# Fitting a nanobody to a LytTR-type domain

A leucine on a short helix sits in the middle of the site that this nanobody faces, with hydrophobic strand residues beside it and acidic loop residues at the edges. The target is an HTH LytTR-type domain-containing protein from Chitinophaga. Every structure and binding effect described here is computed, not measured.

Target sequence: MLKLASFYTSWEGQSTRIALEELMFVEIMEDSCVLHLEDSRVMSDNGAEKIMSYLPEDSFLRVRHKYMINLKYVTDINEDYVYVGTIRIALRSRVQRMN

Starting nanobody: QVQLQESGGGLVQAGGSLRLSCAKSGRASGTNLRGWFRQAPGKEREFVAAIMAFVEWTNYADSVKGRFTILRDKGMNTAYLQMNSLEPEDTAVYYCAAGRGGINTEGSYDFWGQGTQVTVSS

Here is the predicted structure of the unmutated complex.
Amino acid sequence: MLKLASFYTSWEGQSTRIALEELMFVEIMEDSCVLHLEDSRVMSDNGAEKIMSYLPEDSFLRVRHKYMINLKYVTDINEDYVYVGTIRIALRSRVQRMN
Amino acid sequence: QVQLQESGGGLVQAGGSLRLSCAKSGRASGTNLRGWFRQAPGKEREFVAAIMAFVEWTNYADSVKGRFTILRDKGMNTAYLQMNSLEPEDTAVYYCAAGRGGINTEGSYDFWGQGTQVTVSS
Repeated sequence: MLKLASFYTSWEGQSTRIALEELMFVEIMEDSCVLHLEDSRVMSDNGAEKIMSYLPEDSFLRVRHKYMINLKYVTDINEDYVYVGTIRIALRSRVQRMN
Repeated sequence: QVQLQESGGGLVQAGGSLRLSCAKSGRASGTNLRGWFRQAPGKEREFVAAIMAFVEWTNYADSVKGRFTILRDKGMNTAYLQMNSLEPEDTAVYYCAAGRGGINTEGSYDFWGQGTQVTVSS
């Protein structure tokens, strides 16, 4: 249940429209984000807080302060991973996974 | 094969409380999302609440926020719906459903119980 259909974000002065229904997950960086769409990746100058302000809380899951995952795209979850289509994202840091 | 069995339904006066239970039997795979849906006579089935295993995540329909609480045991073998401050408009058949992940649609849930009736009298 998405409240916004899309939002705009920027990278190095270029504006890009992001459709929420196509956004699979957000990878959070120090001062930027990588927006992972079904067929592409979009860099964003925006920090995590601004990107999170566009994302409905009931539709996105935050993992380890590193990812925001669109639950529409989740295909499975187990103790160690959440699966977003064919991609898997660890629920815990690499240090906690035995190594 | 996965089977879901609801229990705890019944007749209750407005303002009262009920706790529904949903027991799962069968395999564990593909059942880490648990949801409750309800259908009143003559209306479409609607989402009520959902919870996931392994993460701190729950979701509620706006109409039940603050009154209903979804709970689960550690292994997601049983999920519960604590329903407080019940209103006549909560009268419906309540269905438990289980799926792999995802939310917001009935398509996210592969397995469904037969339902339990909740009737709230004024």

With each chain numbered sequentially, that leucine is the target's Leu71. The binder meets it with Met52 and Trp57 from CDR2 and Ile103 from CDR3. Also in CDR2, Phe54 lies against the target's Asn78 and Glu79, and Val55 against its Leu61, Ile77 and Leu91. Each variant is built on the running best and compared with it.

## M52L and N104T

With M52L and N104T on the binder, predicted affinity rises above that of the starting design. In CDR2, Leu52 rests on the target's Leu71 as methionine did. In CDR3, Asn104 only grazed the target's Asp58, and threonine has no lasting contact. The less flexible leucine may make the same hydrophobic contact at lower cost, but neither mutation can be credited alone. Both carry forward.

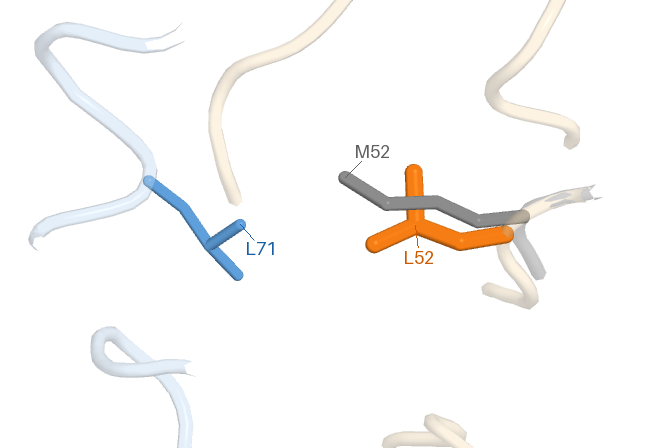
M52L beside the target's Leu71, with the old side chain in gray, the new one in orange and the target in blue. Each close-up shows one of several predicted models, with close polar atoms joined by dashes; some don't hold up in repeat predictions, and the text doesn't count them.

## V55D

Swapped into the running best, V55D severely impairs predicted binding. The binder's Val55 nestles among the target's Leu61, Ile77 and Leu91, whereas with aspartate the nanobody cannot be placed reliably. Burying a carboxylate among hydrocarbon side chains, with nothing to replace its water, is probably too costly.

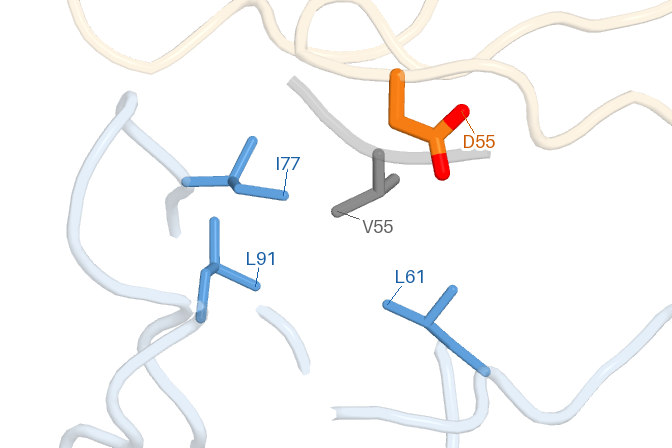
V55D overlaid on the earlier pose, with the target's Leu61, Ile77 and Leu91.

## F54L

From what the model says, F54L likely diminishes binding a great deal. The binder's Phe54 spreads across the target's Ile77, Asn78 and Glu79, and the leucine variant finds no convincing fit. Hydrophobicity alone seems insufficient here: the end of this strand may need a broad, flat ring.

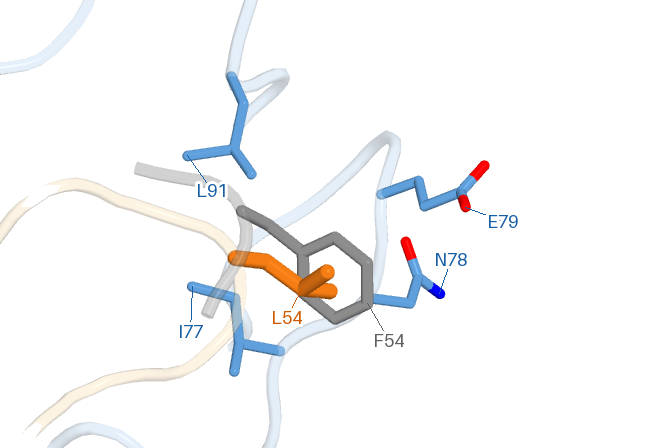
F54L with the target's Ile77, Asn78, Glu79 and Leu91.

## I103D

Predicted binding by the I103D variant resembles that of the running best. Ile103 in CDR3 touches the target's Ser59 and Leu71, while aspartate holds on to nothing. Those contacts apparently add little, and the charge can presumably stay in water. The mutation is not kept.

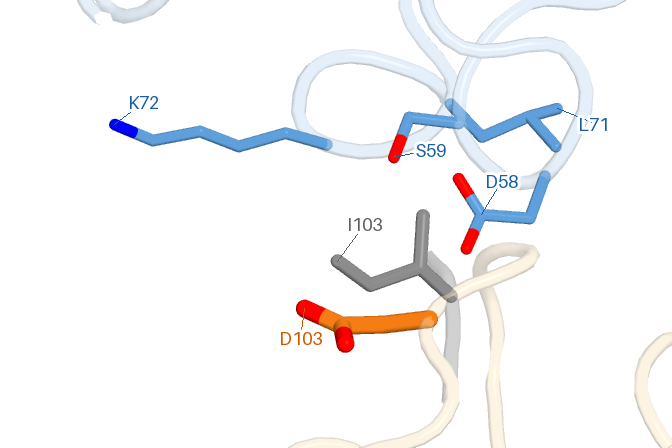
I103D with the target's Asp58, Ser59, Leu71 and Lys72.

## S29F and G101V

Together, S29F and G101V are expected to weaken the complex. Position 29 in CDR1 has no stable contact before or after. In CDR3, Gly101 brushes the target's Leu71 and Val74, and valine settles against Val74. These contacts do not explain the loss, and the pair is dropped.

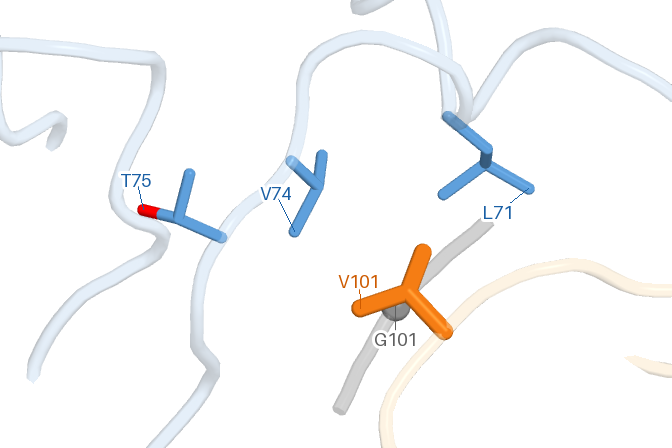
G101V with the target's Leu71, Val74 and Thr75.

## G102N

With G102N on the binder, computed affinity roughly matches the running best. Gly102 in CDR3 forms a backbone-to-backbone hydrogen bond with the target's Leu71, while asparagine only skims Leu71 and Lys72. That bond appears dispensable, but with nothing gained, glycine stays.

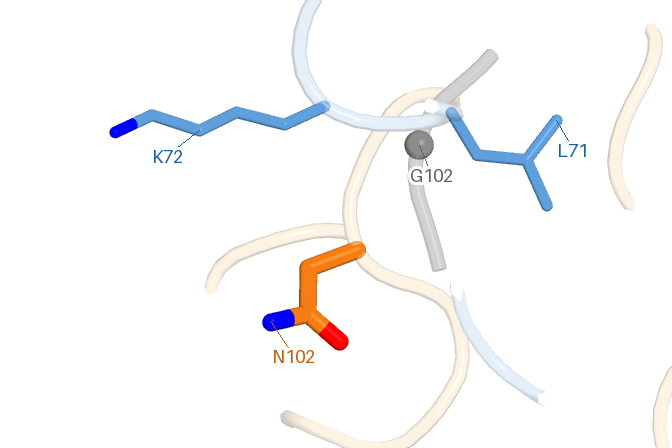
G102N with the target's Leu71 and Lys72.

## V55D and W57F

Introduced into the running best, V55D and W57F sharply impair modelled binding. The binder's Val55 and Trp57 jointly cover the target's Leu61, Leu71, Ile77 and Leu91, and the variant has no dependable placement. V55D does similar damage alone, so this says little about the smaller ring at 57.

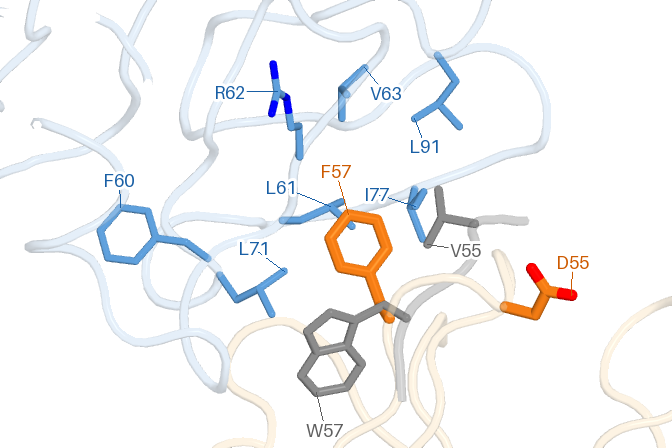
W57F and V55D overlaid on the earlier pose, near the target's Phe60, Leu61, Leu71, Ile77 and Leu91.

## V55D and G102E

According to the model, V55D with G102E likely diminishes binding greatly. Valine's hydrophobic contacts and glycine's bond to the target's Leu71 give way to a complex too uncertain to read. The binder's Asp55 could account for all of this, leaving the glutamate's effect unknown.

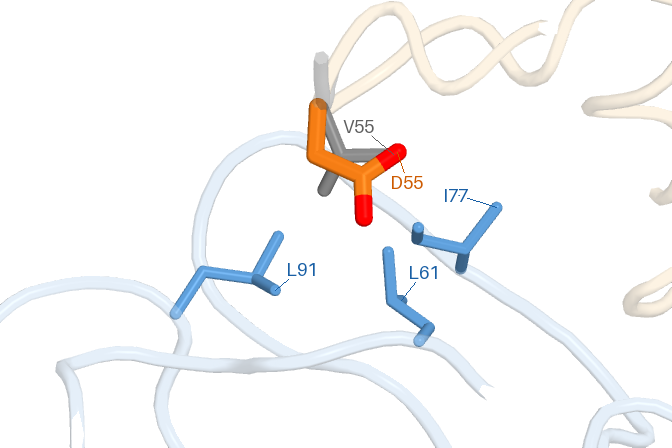
V55D overlaid on the earlier pose, among the target's Leu61, Ile77 and Leu91.

## F54S and W57R

Predicted binding by the F54S and W57R variant trails far behind the running best. The binder gives up one ring on the target's Ile77 to Glu79 and another on its Leu61 and Leu71, and no clear binding mode remains. A small polar residue and a charged one are probably poor substitutes for that aromatic surface, though their effects cannot be separated.

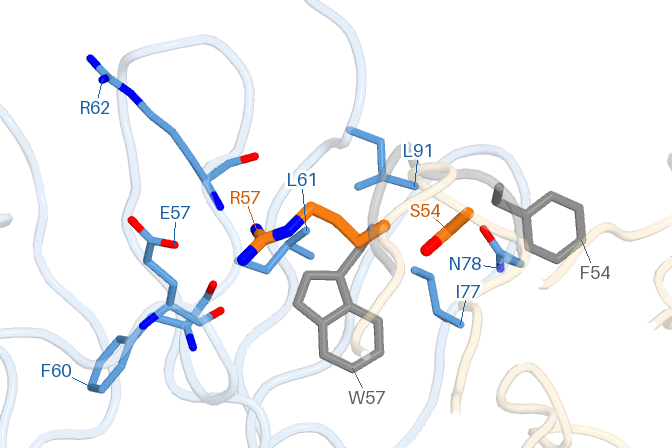
W57R and F54S overlaid on the earlier pose, near the target's Glu57, Phe60, Leu61, Ile77 and Asn78.

## A53F

A53F is expected to weaken the complex with the target. Ala53 in CDR2 makes only glancing contact with the target's Ile77, and with phenylalanine the binder's position becomes uncertain. A bulky ring here may disturb the loop that presents Phe54 and Val55, so alanine stays.

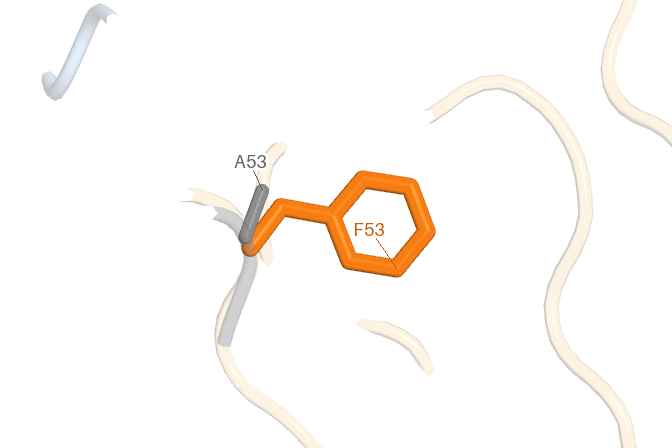
A53F, with no target residue close enough to be drawn.

## F54P and V55T

With F54P and V55T on the binder, predicted affinity falls steeply. The original pair covers the target's Leu61, Leu91 and Ile77 to Glu79, while the new pair yields no trustworthy arrangement. Proline removes the ring and constrains the backbone, and threonine puts a hydroxyl where valine had a methyl. Either could be responsible.

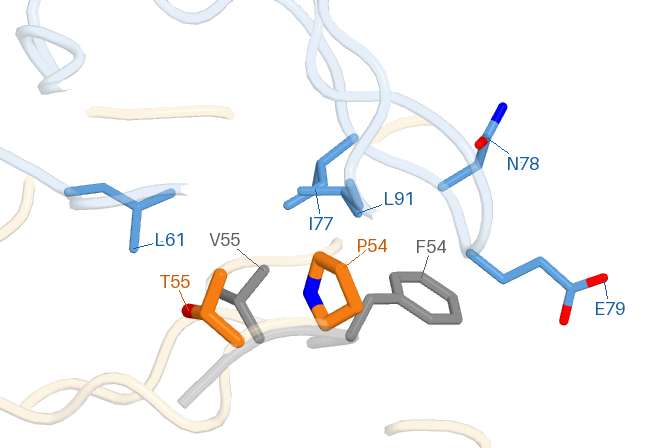
F54P and V55T overlaid on the earlier pose, with the target's Leu61, Ile77, Asn78, Glu79 and Leu91.

## V55E

Swapped into the running best, V55E badly impairs predicted binding. Valine's fit among the target's Leu61, Ile77 and Leu91 gives way to an ill-defined complex. Glutamate reaches farther than aspartate yet fares similarly, suggesting that this patch rejects an acid of either length.

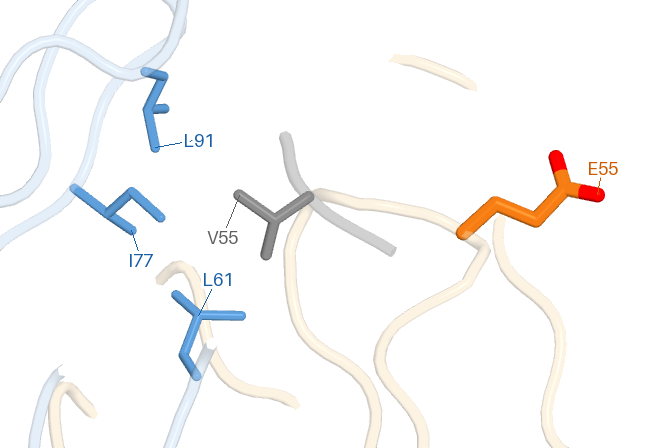
V55E overlaid on the earlier pose, with the target's Leu61, Ile77 and Leu91.

## G102Y

From what the model says, G102Y likely enhances binding. In place of glycine's backbone bond, tyrosine lies across the target's Leu71, Val74, Asp76 and Ile77. Elsewhere, the binder's Ile103 gains contact with the target's Lys72, and its Asn32 stops leaning on the target's Ile77. Since asparagine at 102 made little difference, the gain plausibly comes from the extra surface a ring covers. This becomes the running best.

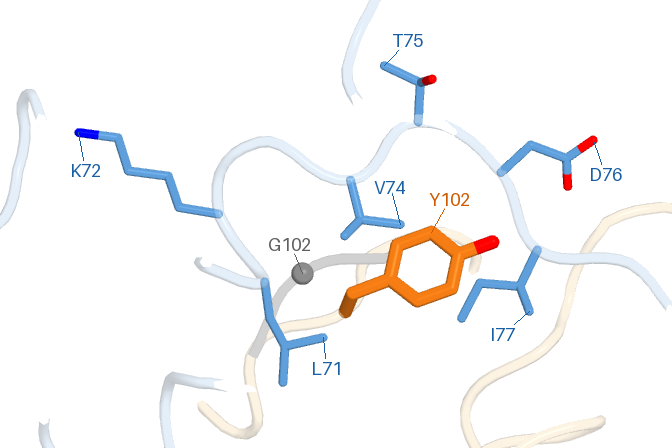
G102Y with the target's Leu71, Lys72, Val74, Thr75, Asp76 and Ile77.

## S29F

Computed binding by the S29F variant trails that of the running best. Neither serine nor phenylalanine at this CDR1 position keeps in touch with the target, so the contacts offer no explanation. Serine stays.

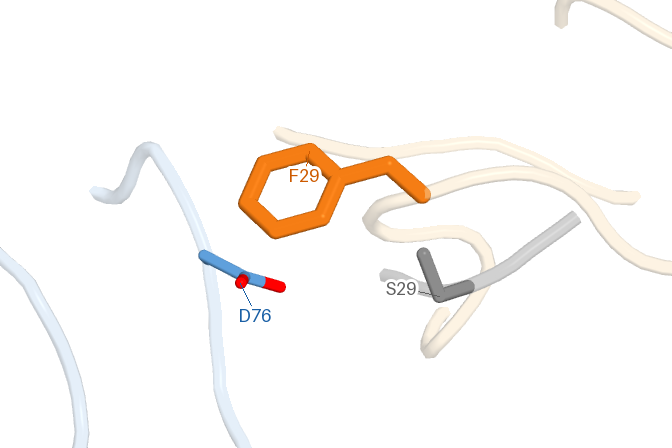
S29F near the target's Asp76, with the old binder overlaid on the new pose.

## L52I and V55P

L52I and V55P are expected to weaken the complex greatly. The binder's Leu52 sits on the target's Leu71 and its Val55 in the neighbouring hydrophobic patch, but the variant has no well-defined position. Both replacements are nonpolar, which points to shape: proline's backbone ring or isoleucine's earlier branch may distort CDR2.

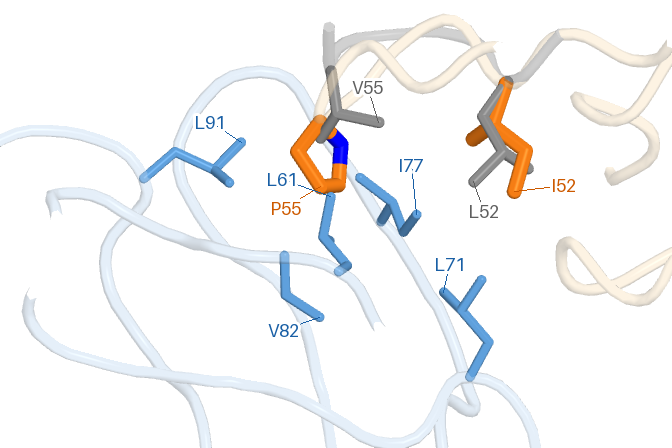
V55P and L52I overlaid on the earlier pose, with the target's Leu61, Leu71, Ile77, Val82 and Leu91.

## S29F and L33A

With S29F and L33A in CDR1, predicted affinity decreases. Phe29 now reaches the target's Asp76, which serine did not, while position 33 has no stable contact either way. Meanwhile, the binder's Tyr102 loses the target's Val74, Asp76 and Ile77. The new contact may come at the expense of more useful ones, and neither mutation is kept.

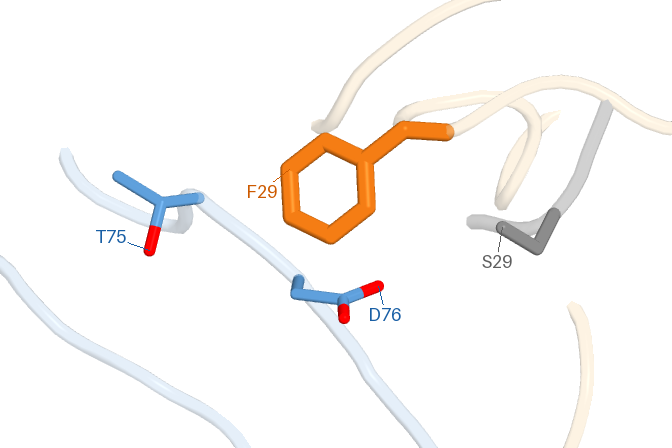
S29F near the target's Thr75 and Asp76, with the old binder overlaid on the new pose.

## E56D and G107S

Added to the running best, E56D and G107S boost predicted binding. Neither position 56 in CDR2 nor 107 in CDR3 consistently touches the target, before or after, so contacts do not explain the gain. An effect on loop shape is possible. Both mutations carry forward.

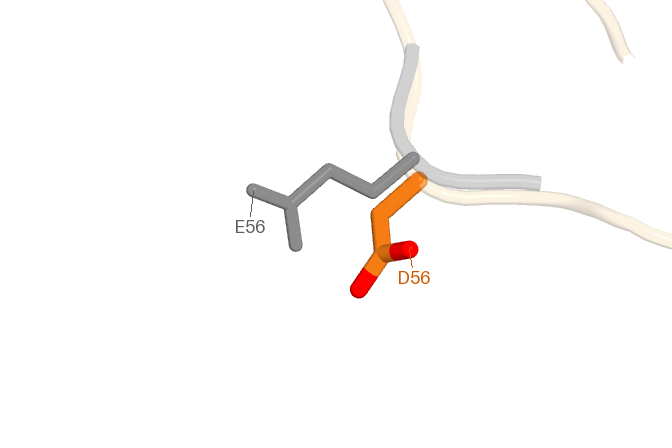
E56D, with no target residue near enough to be drawn.

## I103A

The model suggests that I103A likely enhances binding. Alanine gives up isoleucine's contact with the target's Leu71, and the nanobody shifts. Its Asn32 and Leu52 now press on the target's Ile77, and its Arg100 hydrogen-bonds to the backbone of the target's Thr75. In exchange, Asn32 loses its bond to the Ile77 backbone, and Tyr102 leaves the target's Val74 and Asp76.

A smaller side chain may let the binder settle differently. Aspartate also shed the Leu71 contact without a gain, so losing it is not enough in itself. I103A is kept.

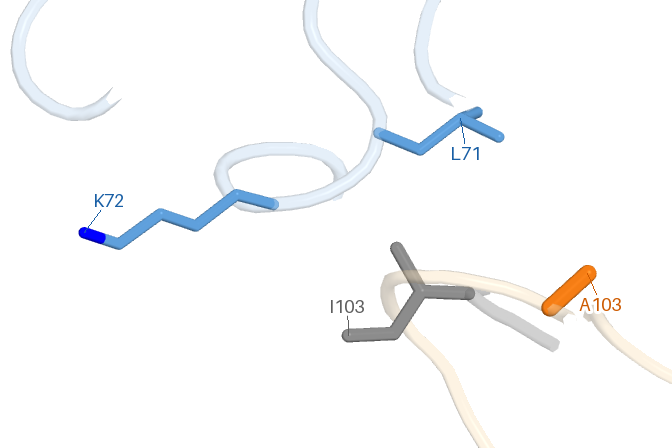
I103A with the target's Leu71 and Lys72.

## W57V and N59H

Predicted binding by the W57V and N59H variant falls far short of the running best. The binder's Trp57 hydrogen-bonds to the backbone of the target's Glu57 and Phe60 and lies against its Asp58, Leu61 and Leu71. Valine retains only Leu71. At binder position 59, histidine loses asparagine's faint touch on the target's Asp58.

The nanobody shifts again. Its Arg100 trades the target's Thr75 for a salt bridge with Asp76, its Asn32 returns from packing on Ile77 to bonding with that backbone, and its Tyr102 leaves the target's Ser59. Losing tryptophan's large ring is the likelier cause of the drop, though it is not tested alone. The pair is dropped.

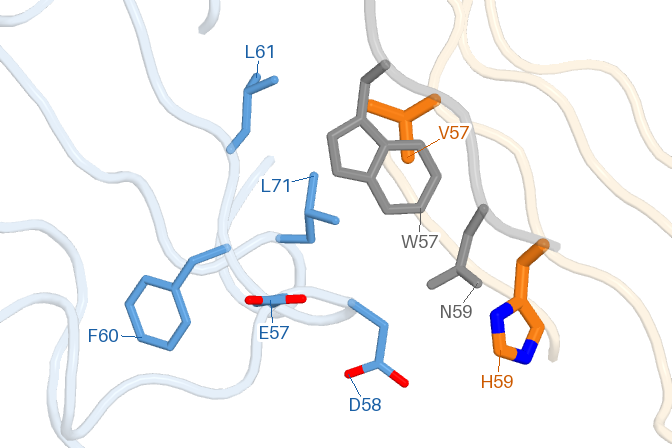
W57V and N59H with the target's Glu57, Asp58, Phe60, Leu61 and Leu71.

## The resulting design

The overall best carries M52L, E56D, G102Y, I103A, N104T and G107S. It is predicted to bind far better than the starting nanobody, with a confidently modelled interface.

Final sequence: QVQLQESGGGLVQAGGSLRLSCAKSGRASGTNLRGWFRQAPGKEREFVAAILAFVDWTNYADSVKGRFTILRDKGMNTAYLQMNSLEPEDTAVYYCAAGRGYATTESSYDFWGQGTQVTVSS

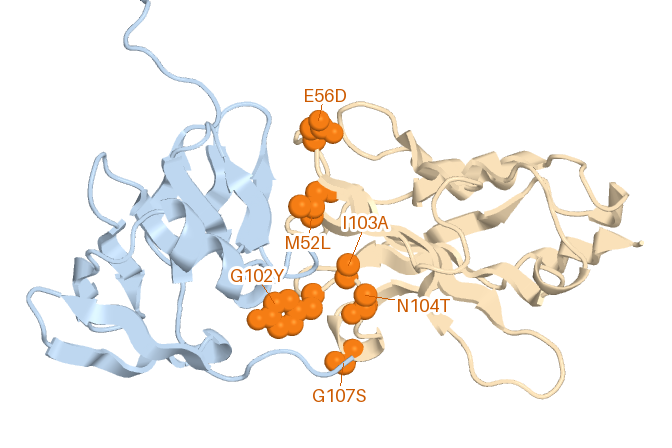
The whole final complex, with the target in pale blue, the binder in pale orange and the side chains that differ from the start as orange spheres.

## What this target wants

The predictions favor a hydrophobic CDR2 at the heart of the interface. That means leucine at 52 against the target's Leu71 and Ile77, an aromatic ring at 54 along Ile77 to Glu79, and a compact valine at 55 among Leu61, Ile77 and Leu91. Tryptophan at 57 adds both packing and hydrogen bonding to the target's backbone, although the evidence for it comes only from paired mutations.

In CDR3, they favor tyrosine at 102, which ends up against the target's Ser59 and Lys72 and hydrogen-bonded to Asn70, with a small alanine beside it at 103. Polar contacts complete the modelled interface: the binder's Arg100 bonds to the target's Thr75 backbone, and its framework Lys74 forms a salt bridge with the target's Glu79. Neither is tested by mutation.

The predictions argue most strongly against an acid at binder position 55 and against losing the ring at 54, even to leucine. They also disfavor phenylalanine at 29 or 53, and both variants with proline in CDR2 fare very poorly.